# Side-chain swaps in a minibinder against an Actinomycetes RES domain-containing protein

The target was a RES domain-containing protein from Actinomycetes.

Target sequence: MRVYRVHPWVEGADSRAPYGALFVPPGQGSGRWDNPDLYTLRYFSTTSVGAVAETYGSLARWSEGMLRVPHNAEAVAALSTYEIPDSSRLADLADPNVLLRLGVHRVTHIVERNKRRTQRLAANIHDSGEWDGITWWSYYHPSVTLVATWLDDEVTHVDTSALSIGGDTVQQAAQLIVREIRRGRMRREPH

Starting binder sequence: RKEVEELGPLEDHEDNDFPFDAVDEDGNIVRYSYDPDYDSEDSDIVVVFAYYPSEDRVYRVIFR

All structures and effects on binding described here were computed, not measured in a laboratory.

1. Swapping binder Ile45 to Val was predicted to leave affinity about the same. Both side chains only grazed target Arg68 from a loop, so the missing methyl group probably had little to contribute. The starting design remained the reference, the best design so far and the basis for the next variant.

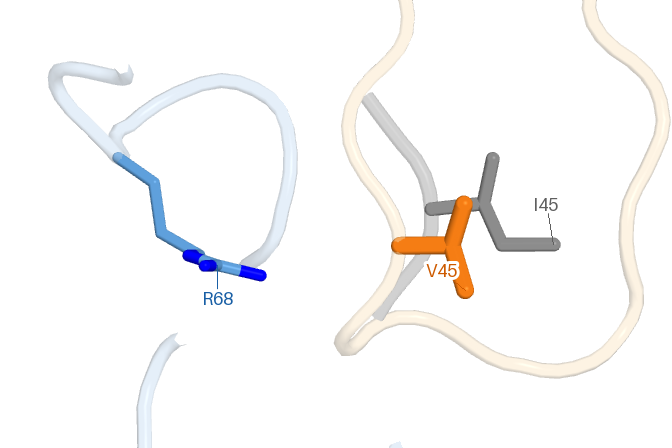
Ile45 to Val beside target Arg68, with the old side chain gray, the new one orange and the target's residues blue. The close-ups each come from a single predicted structure, whose polar contacts are dashed; the text goes by what most predictions agree on, which may be fewer bonds.

2. The Phe18 to Asn variant bound about as well as the reference in the prediction. This loop residue exchanged a glancing contact with target Ser30 for equally faint ones with target Glu54 and Thr55. The swap was not kept.

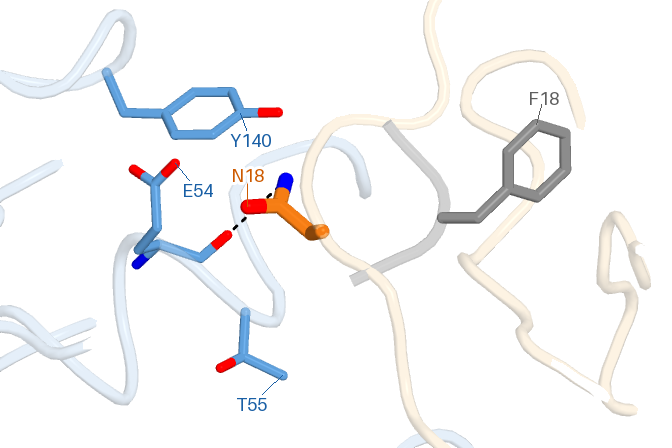
Phe18 to Asn near target Glu54, Thr55 and Tyr140, with the old binder laid onto the new pose.

3. Versus the reference, the Ser43 to Asp variant was predicted to be a far stronger binder. Serine had rested against target Gly184. Aspartate kept that contact and added hydrogen bonds to target Ser63 and the backbone of target Arg185, while its own backbone bonded to target Arg68. These bonds probably anchored the binder loop, and the variant became the reference.

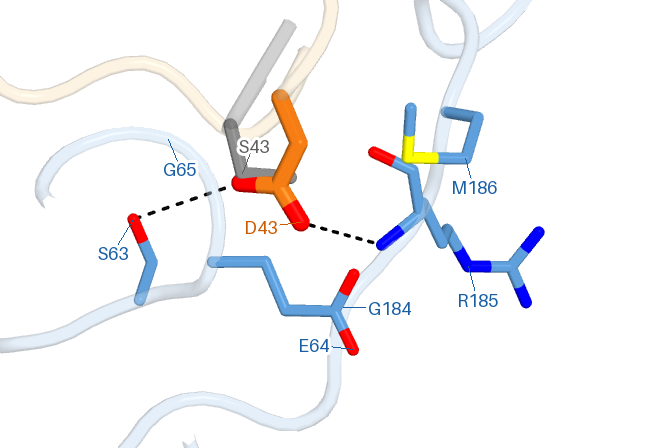
Ser43 to Asp among target Ser63, Glu64, Gly65, Gly184, Arg185 and Met186.

4. With Arg1 to Ser and Asp21 to Ala together, predicted binding improved. Position 1, in the first strand, had no lasting target contact in either form. In the second strand, Ala21 stayed against target Pro25 but gave up aspartate's contact with target Phe23 and salt bridge to target Arg5. A small nonpolar group may have suited this patch, though neither swap could be credited alone. Both were carried forward.

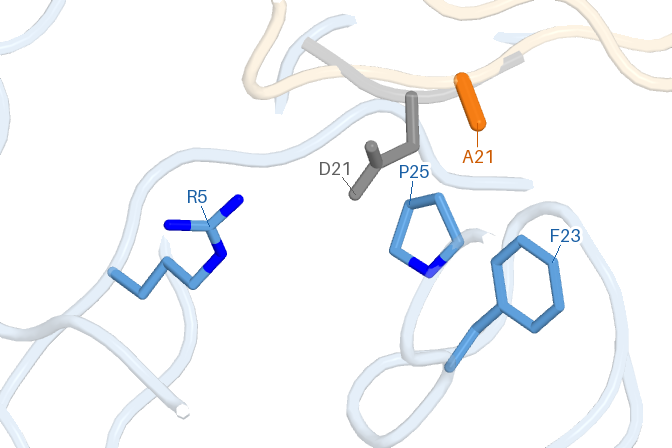
Asp21 to Ala beside target Arg5, Phe23 and Pro25.

5. The Arg31 to Ser variant was compared with the new reference, and its computed binding was worse. From the third strand, arginine had lain against target Pro25 and Gly27 and hydrogen-bonded to the backbone of target Pro25 and Pro26. Serine scarcely reached Pro25 and was probably too short to hold that target loop.

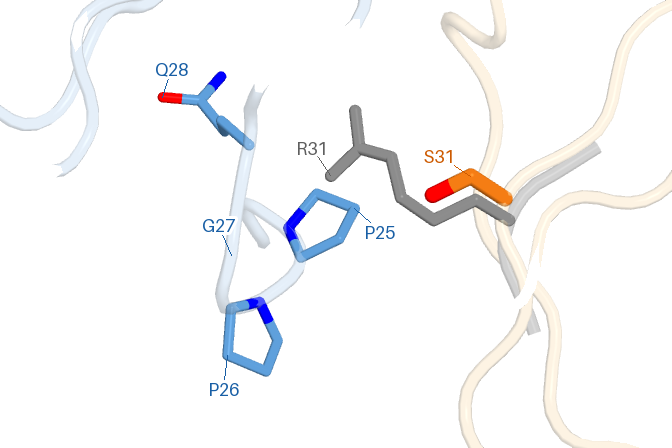
Arg31 to Ser beside target Pro25, Pro26, Gly27 and Gln28.

6. Swapping Ile29 to Phe was expected to decrease affinity. The third-strand residue kept its contact with target Pro26 and added target Phe23, but binder Phe20, Val23 and Asp24 lost contacts with target His7, Tyr19 and His71, respectively. The larger ring may have disturbed the fit of the neighboring strand.

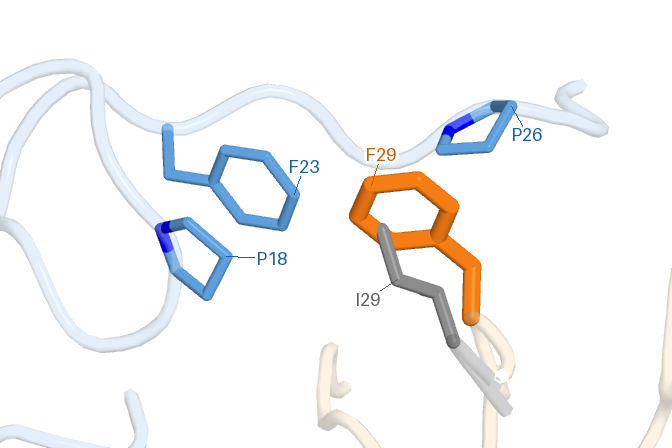
Ile29 to Phe near target Pro18, Phe23 and Pro26.

7. The variant combining Arg31 to Met and Phe63 to Met bound worse in the prediction. Met31 touched target Pro25 but lacked arginine's hydrogen bonds. In the fifth strand, Met63 retained target Pro70 but lost the ring's contact with target His71. Either loss could have mattered.

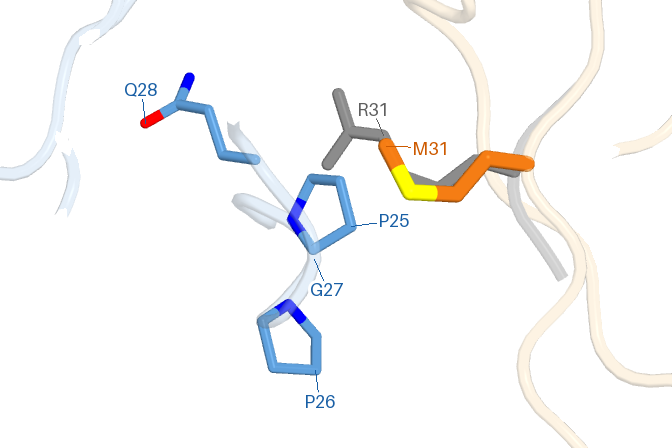
Arg31 to Met beside target Pro25, Pro26, Gly27 and Gln28.

8. Against the reference, the Asp17 to Asn variant was predicted to be about as good a binder. The loop aspartate had hydrogen-bonded to target Ser30 and the backbone of target Gly31, whereas asparagine held Ser30 through its own backbone. The charge seemed dispensable, and the reference stood.

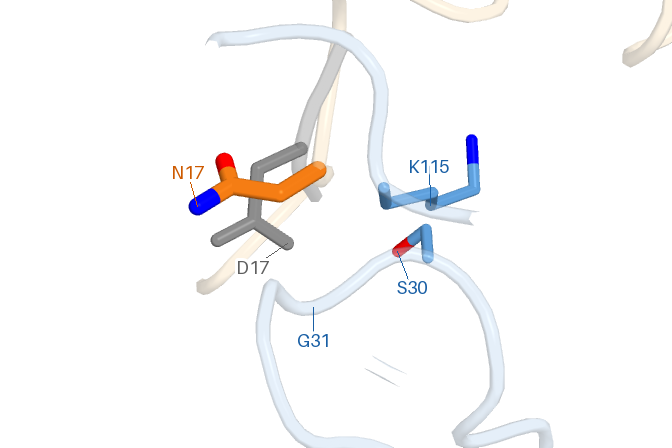
Asp17 to Asn near target Ser30, Gly31 and Lys115.

9. With Asp17 to Pro and Asp24 to Asn, modelled binding deteriorated. Pro17 made a backbone hydrogen bond to target Ser30, as the tolerated asparagine had, and position 24 in the second strand still touched target His71. Proline's rigidity or the charge lost at 24 might have been responsible, but the contacts did not settle it.

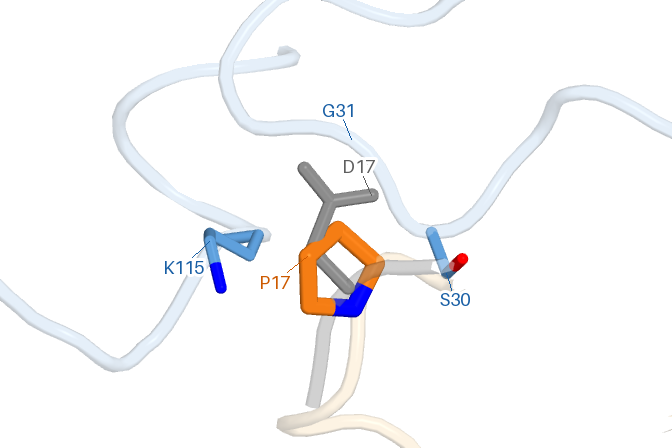
Asp17 to Pro near target Ser30, Gly31 and Lys115.

10. The Ile45 to Glu variant was set against the reference, and its predicted binding was worse. Like isoleucine, glutamate only brushed target Arg68, forming no salt bridge, and it also grazed target Gly65. An unpaired charge in an already acidic binder loop may have carried a cost that valine did not.

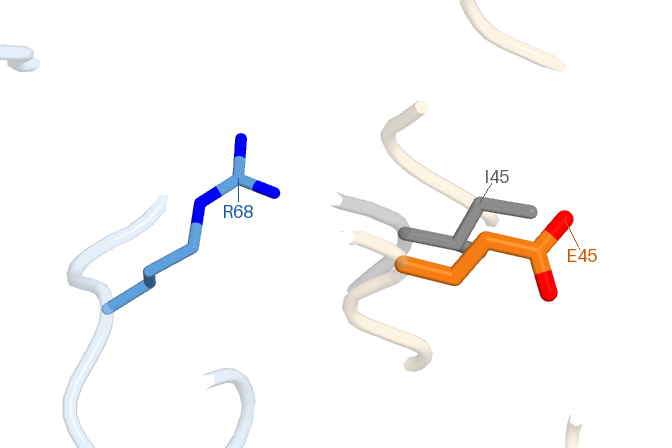
Ile45 to Glu beside target Arg68.

11. Swapping Ala21 to Lys was predicted to decrease affinity sharply. Lysine still touched target Pro25 but brought a positive charge close to target Arg5, making repulsion a likely cause. Binder Asp24 and Glu25 also lost their hold on target His71.

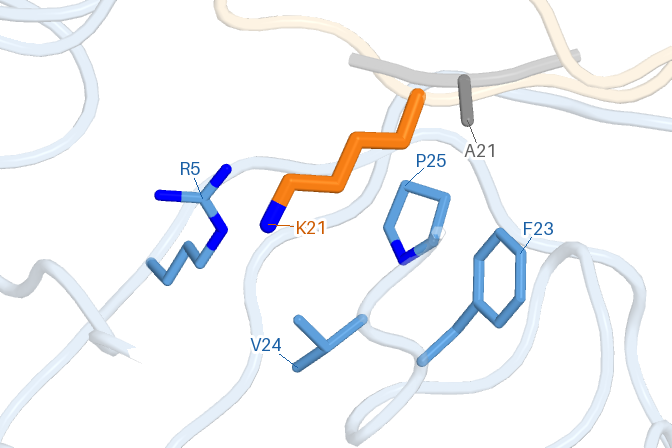
Ala21 to Lys near target Arg5, Phe23, Val24 and Pro25.

12. The Asp24 to Leu variant bound far worse in the prediction. Leucine lay against target His71 as aspartate had, but binder Glu25 lost its hydrogen bond to that histidine, and binder Phe20 and Ala22 lost target His7 and Tyr19, respectively. The strand may have shifted, although these changes did not fully explain so large a drop.

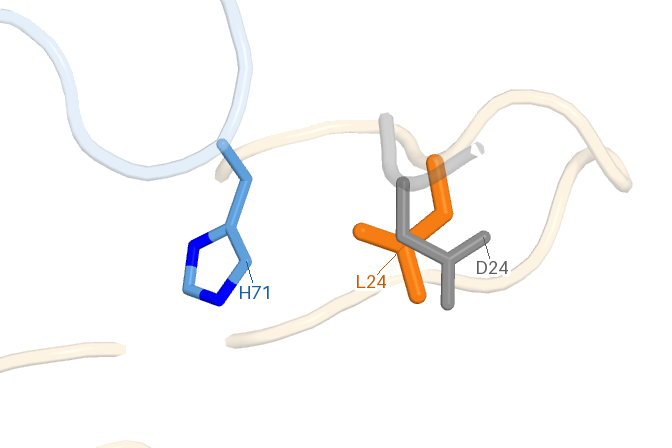
Asp24 to Leu beside target His71.

13. Versus the current reference, the Phe18 to Asn variant was predicted to be a much weaker binder. Phe18 had made a backbone hydrogen bond to target Ser30; asparagine instead bonded to target Arg5 and touched target Tyr43. Binder Glu14 lost its salt bridge to target Arg116, and binder Arg31 its bonds to the target backbone. The same swap had been neutral in the starting design, so its cost apparently depended on the surrounding interface.

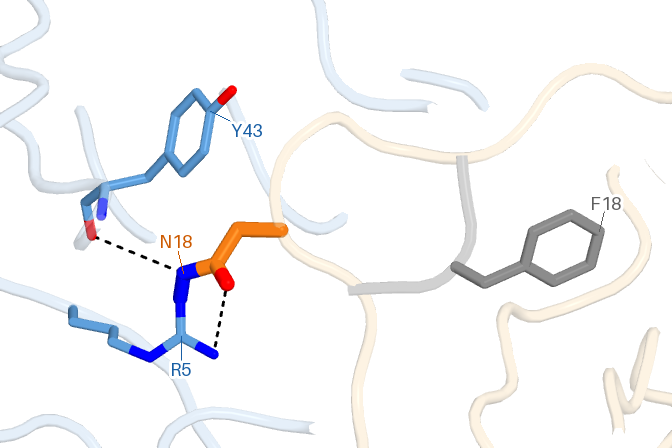
Phe18 to Asn near target Arg5 and Tyr43, with the old binder laid onto the new pose.

14. With Glu25 to Met and Asp42 to Glu, both in loops, computed binding deteriorated. Methionine lost glutamate's hydrogen bond to target His71, while position 42 had no persistent target contact before or after. The lost bond was a plausible cause, but the swaps were not tested separately.

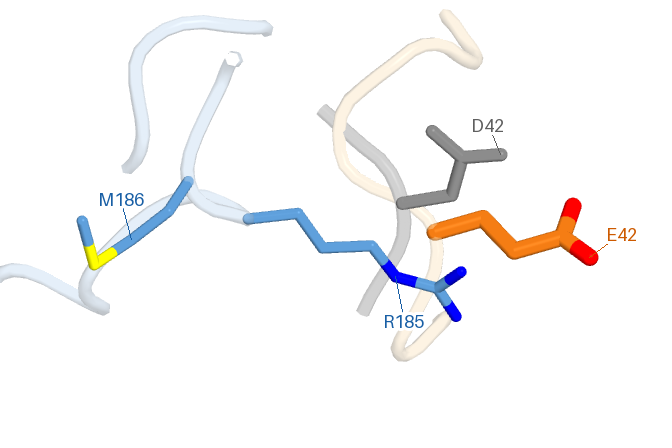
Asp42 to Glu near target Arg185 and Met186.

15. The Leu10 to Lys variant was compared with the reference, and its predicted binding was roughly equivalent. Leucine had only skimmed target Ser30, and lysine skimmed target Gly29 and Ser30, suggesting that this loop position was peripheral. Leucine was retained.

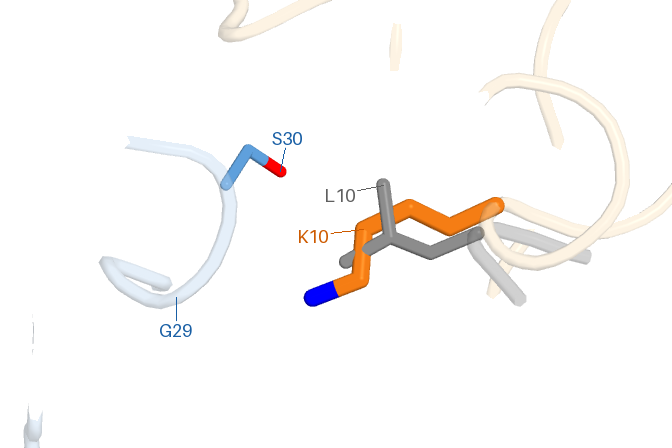
Leu10 to Lys near target Gly29 and Ser30.

16. Swapping Val23 to Leu was expected to lower affinity. Both residues sat against target Pro18 and Tyr19 and made a backbone hydrogen bond to the latter, so the contacts offered no explanation. Valine's beta-branched shape may have better supported the second strand.

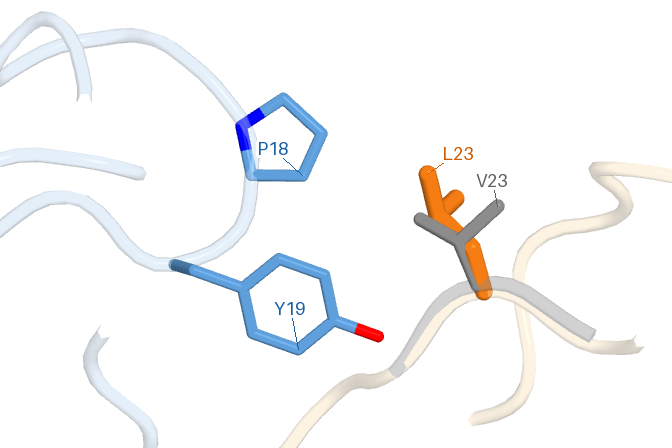
Val23 to Leu beside target Pro18 and Tyr19.

17. The Tyr34 to Leu variant bound better in the prediction. This third-strand residue lost its hydrogen bonds to the backbone of target Met66 and Arg68 but stayed nestled against target Tyr56, Leu59 and Met66, and binder Phe20 gained contact with that Tyr56. A compact aliphatic group probably fitted this hydrophobic patch better. The variant became the reference.

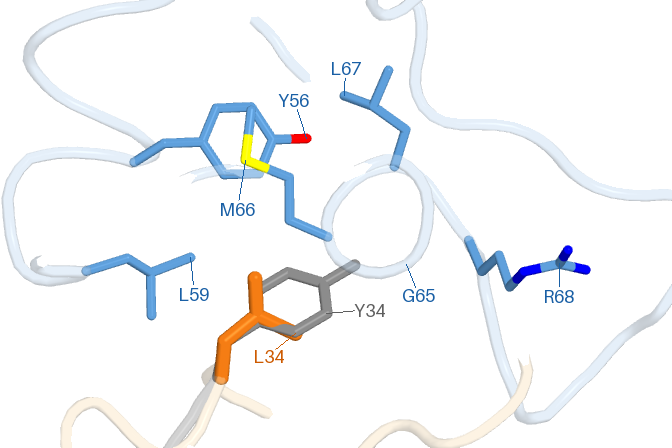
Tyr34 to Leu among target Tyr56, Leu59, Gly65, Met66, Leu67 and Arg68.

18. Versus that reference, the Ala21 to Tyr variant was predicted to be the weaker binder. Tyrosine kept alanine's contacts with target Phe23 and Pro25, reached target Pro8 and Tyr19, and hydrogen-bonded to the latter's backbone. However, binder Ala22 lost target Tyr19 and His71, and binder Val30 also lost that histidine. The ring may have won its contacts by displacing its neighbors, and it was not kept.

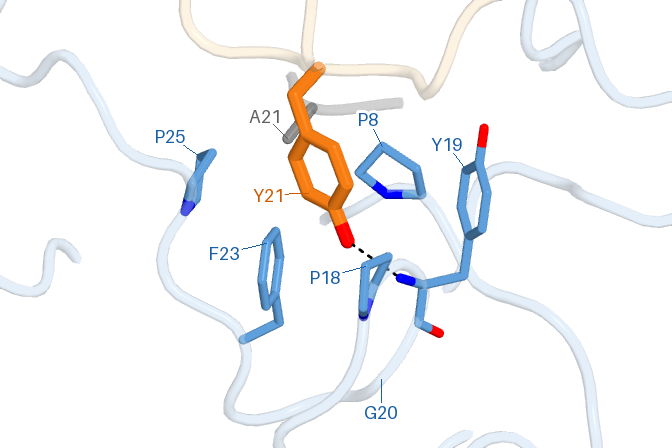
Ala21 to Tyr among target Pro8, Pro18, Tyr19, Gly20, Phe23 and Pro25.

The best design overall was variant 17, which carried Arg1 to Ser, Asp21 to Ala, Tyr34 to Leu and Ser43 to Asp. It was predicted to bind far better than the start, with a confidently modelled interface.

Final binder sequence: SKEVEELGPLEDHEDNDFPFAAVDEDGNIVRYSLDPDYDSEDDDIVVVFAYYPSEDRVYRVIFR

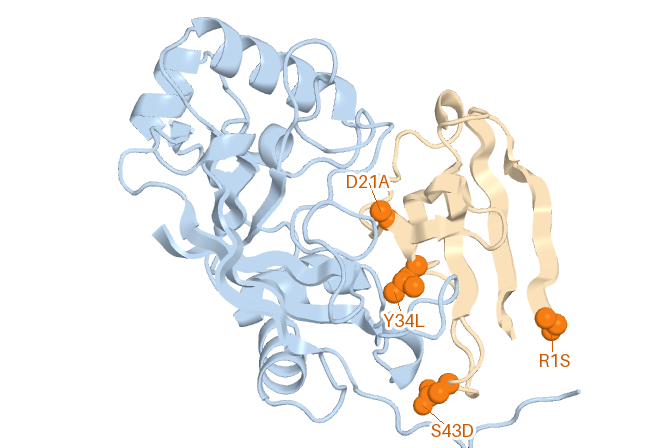
The final complex, with the target pale blue, the binder pale orange and the side chains that differ from the start as orange spheres.

The predictions favored a largely nonpolar strand surface flanked by acidic loops. Binder Phe20 and Leu34 covered the patch around target Tyr56, with leucine preferred to tyrosine at 34. Binder Ala21, Val23 and Ile29 met the target loop spanning Pro18 to Pro26 and fared better than larger replacements, while binder Tyr32 and Phe63 laid aromatic rings against target Pro70 and His71. Binder position 31 favored long, hydrogen-bonding arginine over serine.

The largest predicted gain came from aspartate at binder position 43, which in the final model paired with target Arg182 despite lying near target Glu64. Binder Glu14, Asp39 and Glu41 also formed salt bridges with target arginines.

The predictions argued for keeping binder Phe18 and Asp24, and for avoiding positive charge near target Arg5, glutamate at binder position 45, and extra bulk at binder positions 21, 23 and 29, even where it added contacts.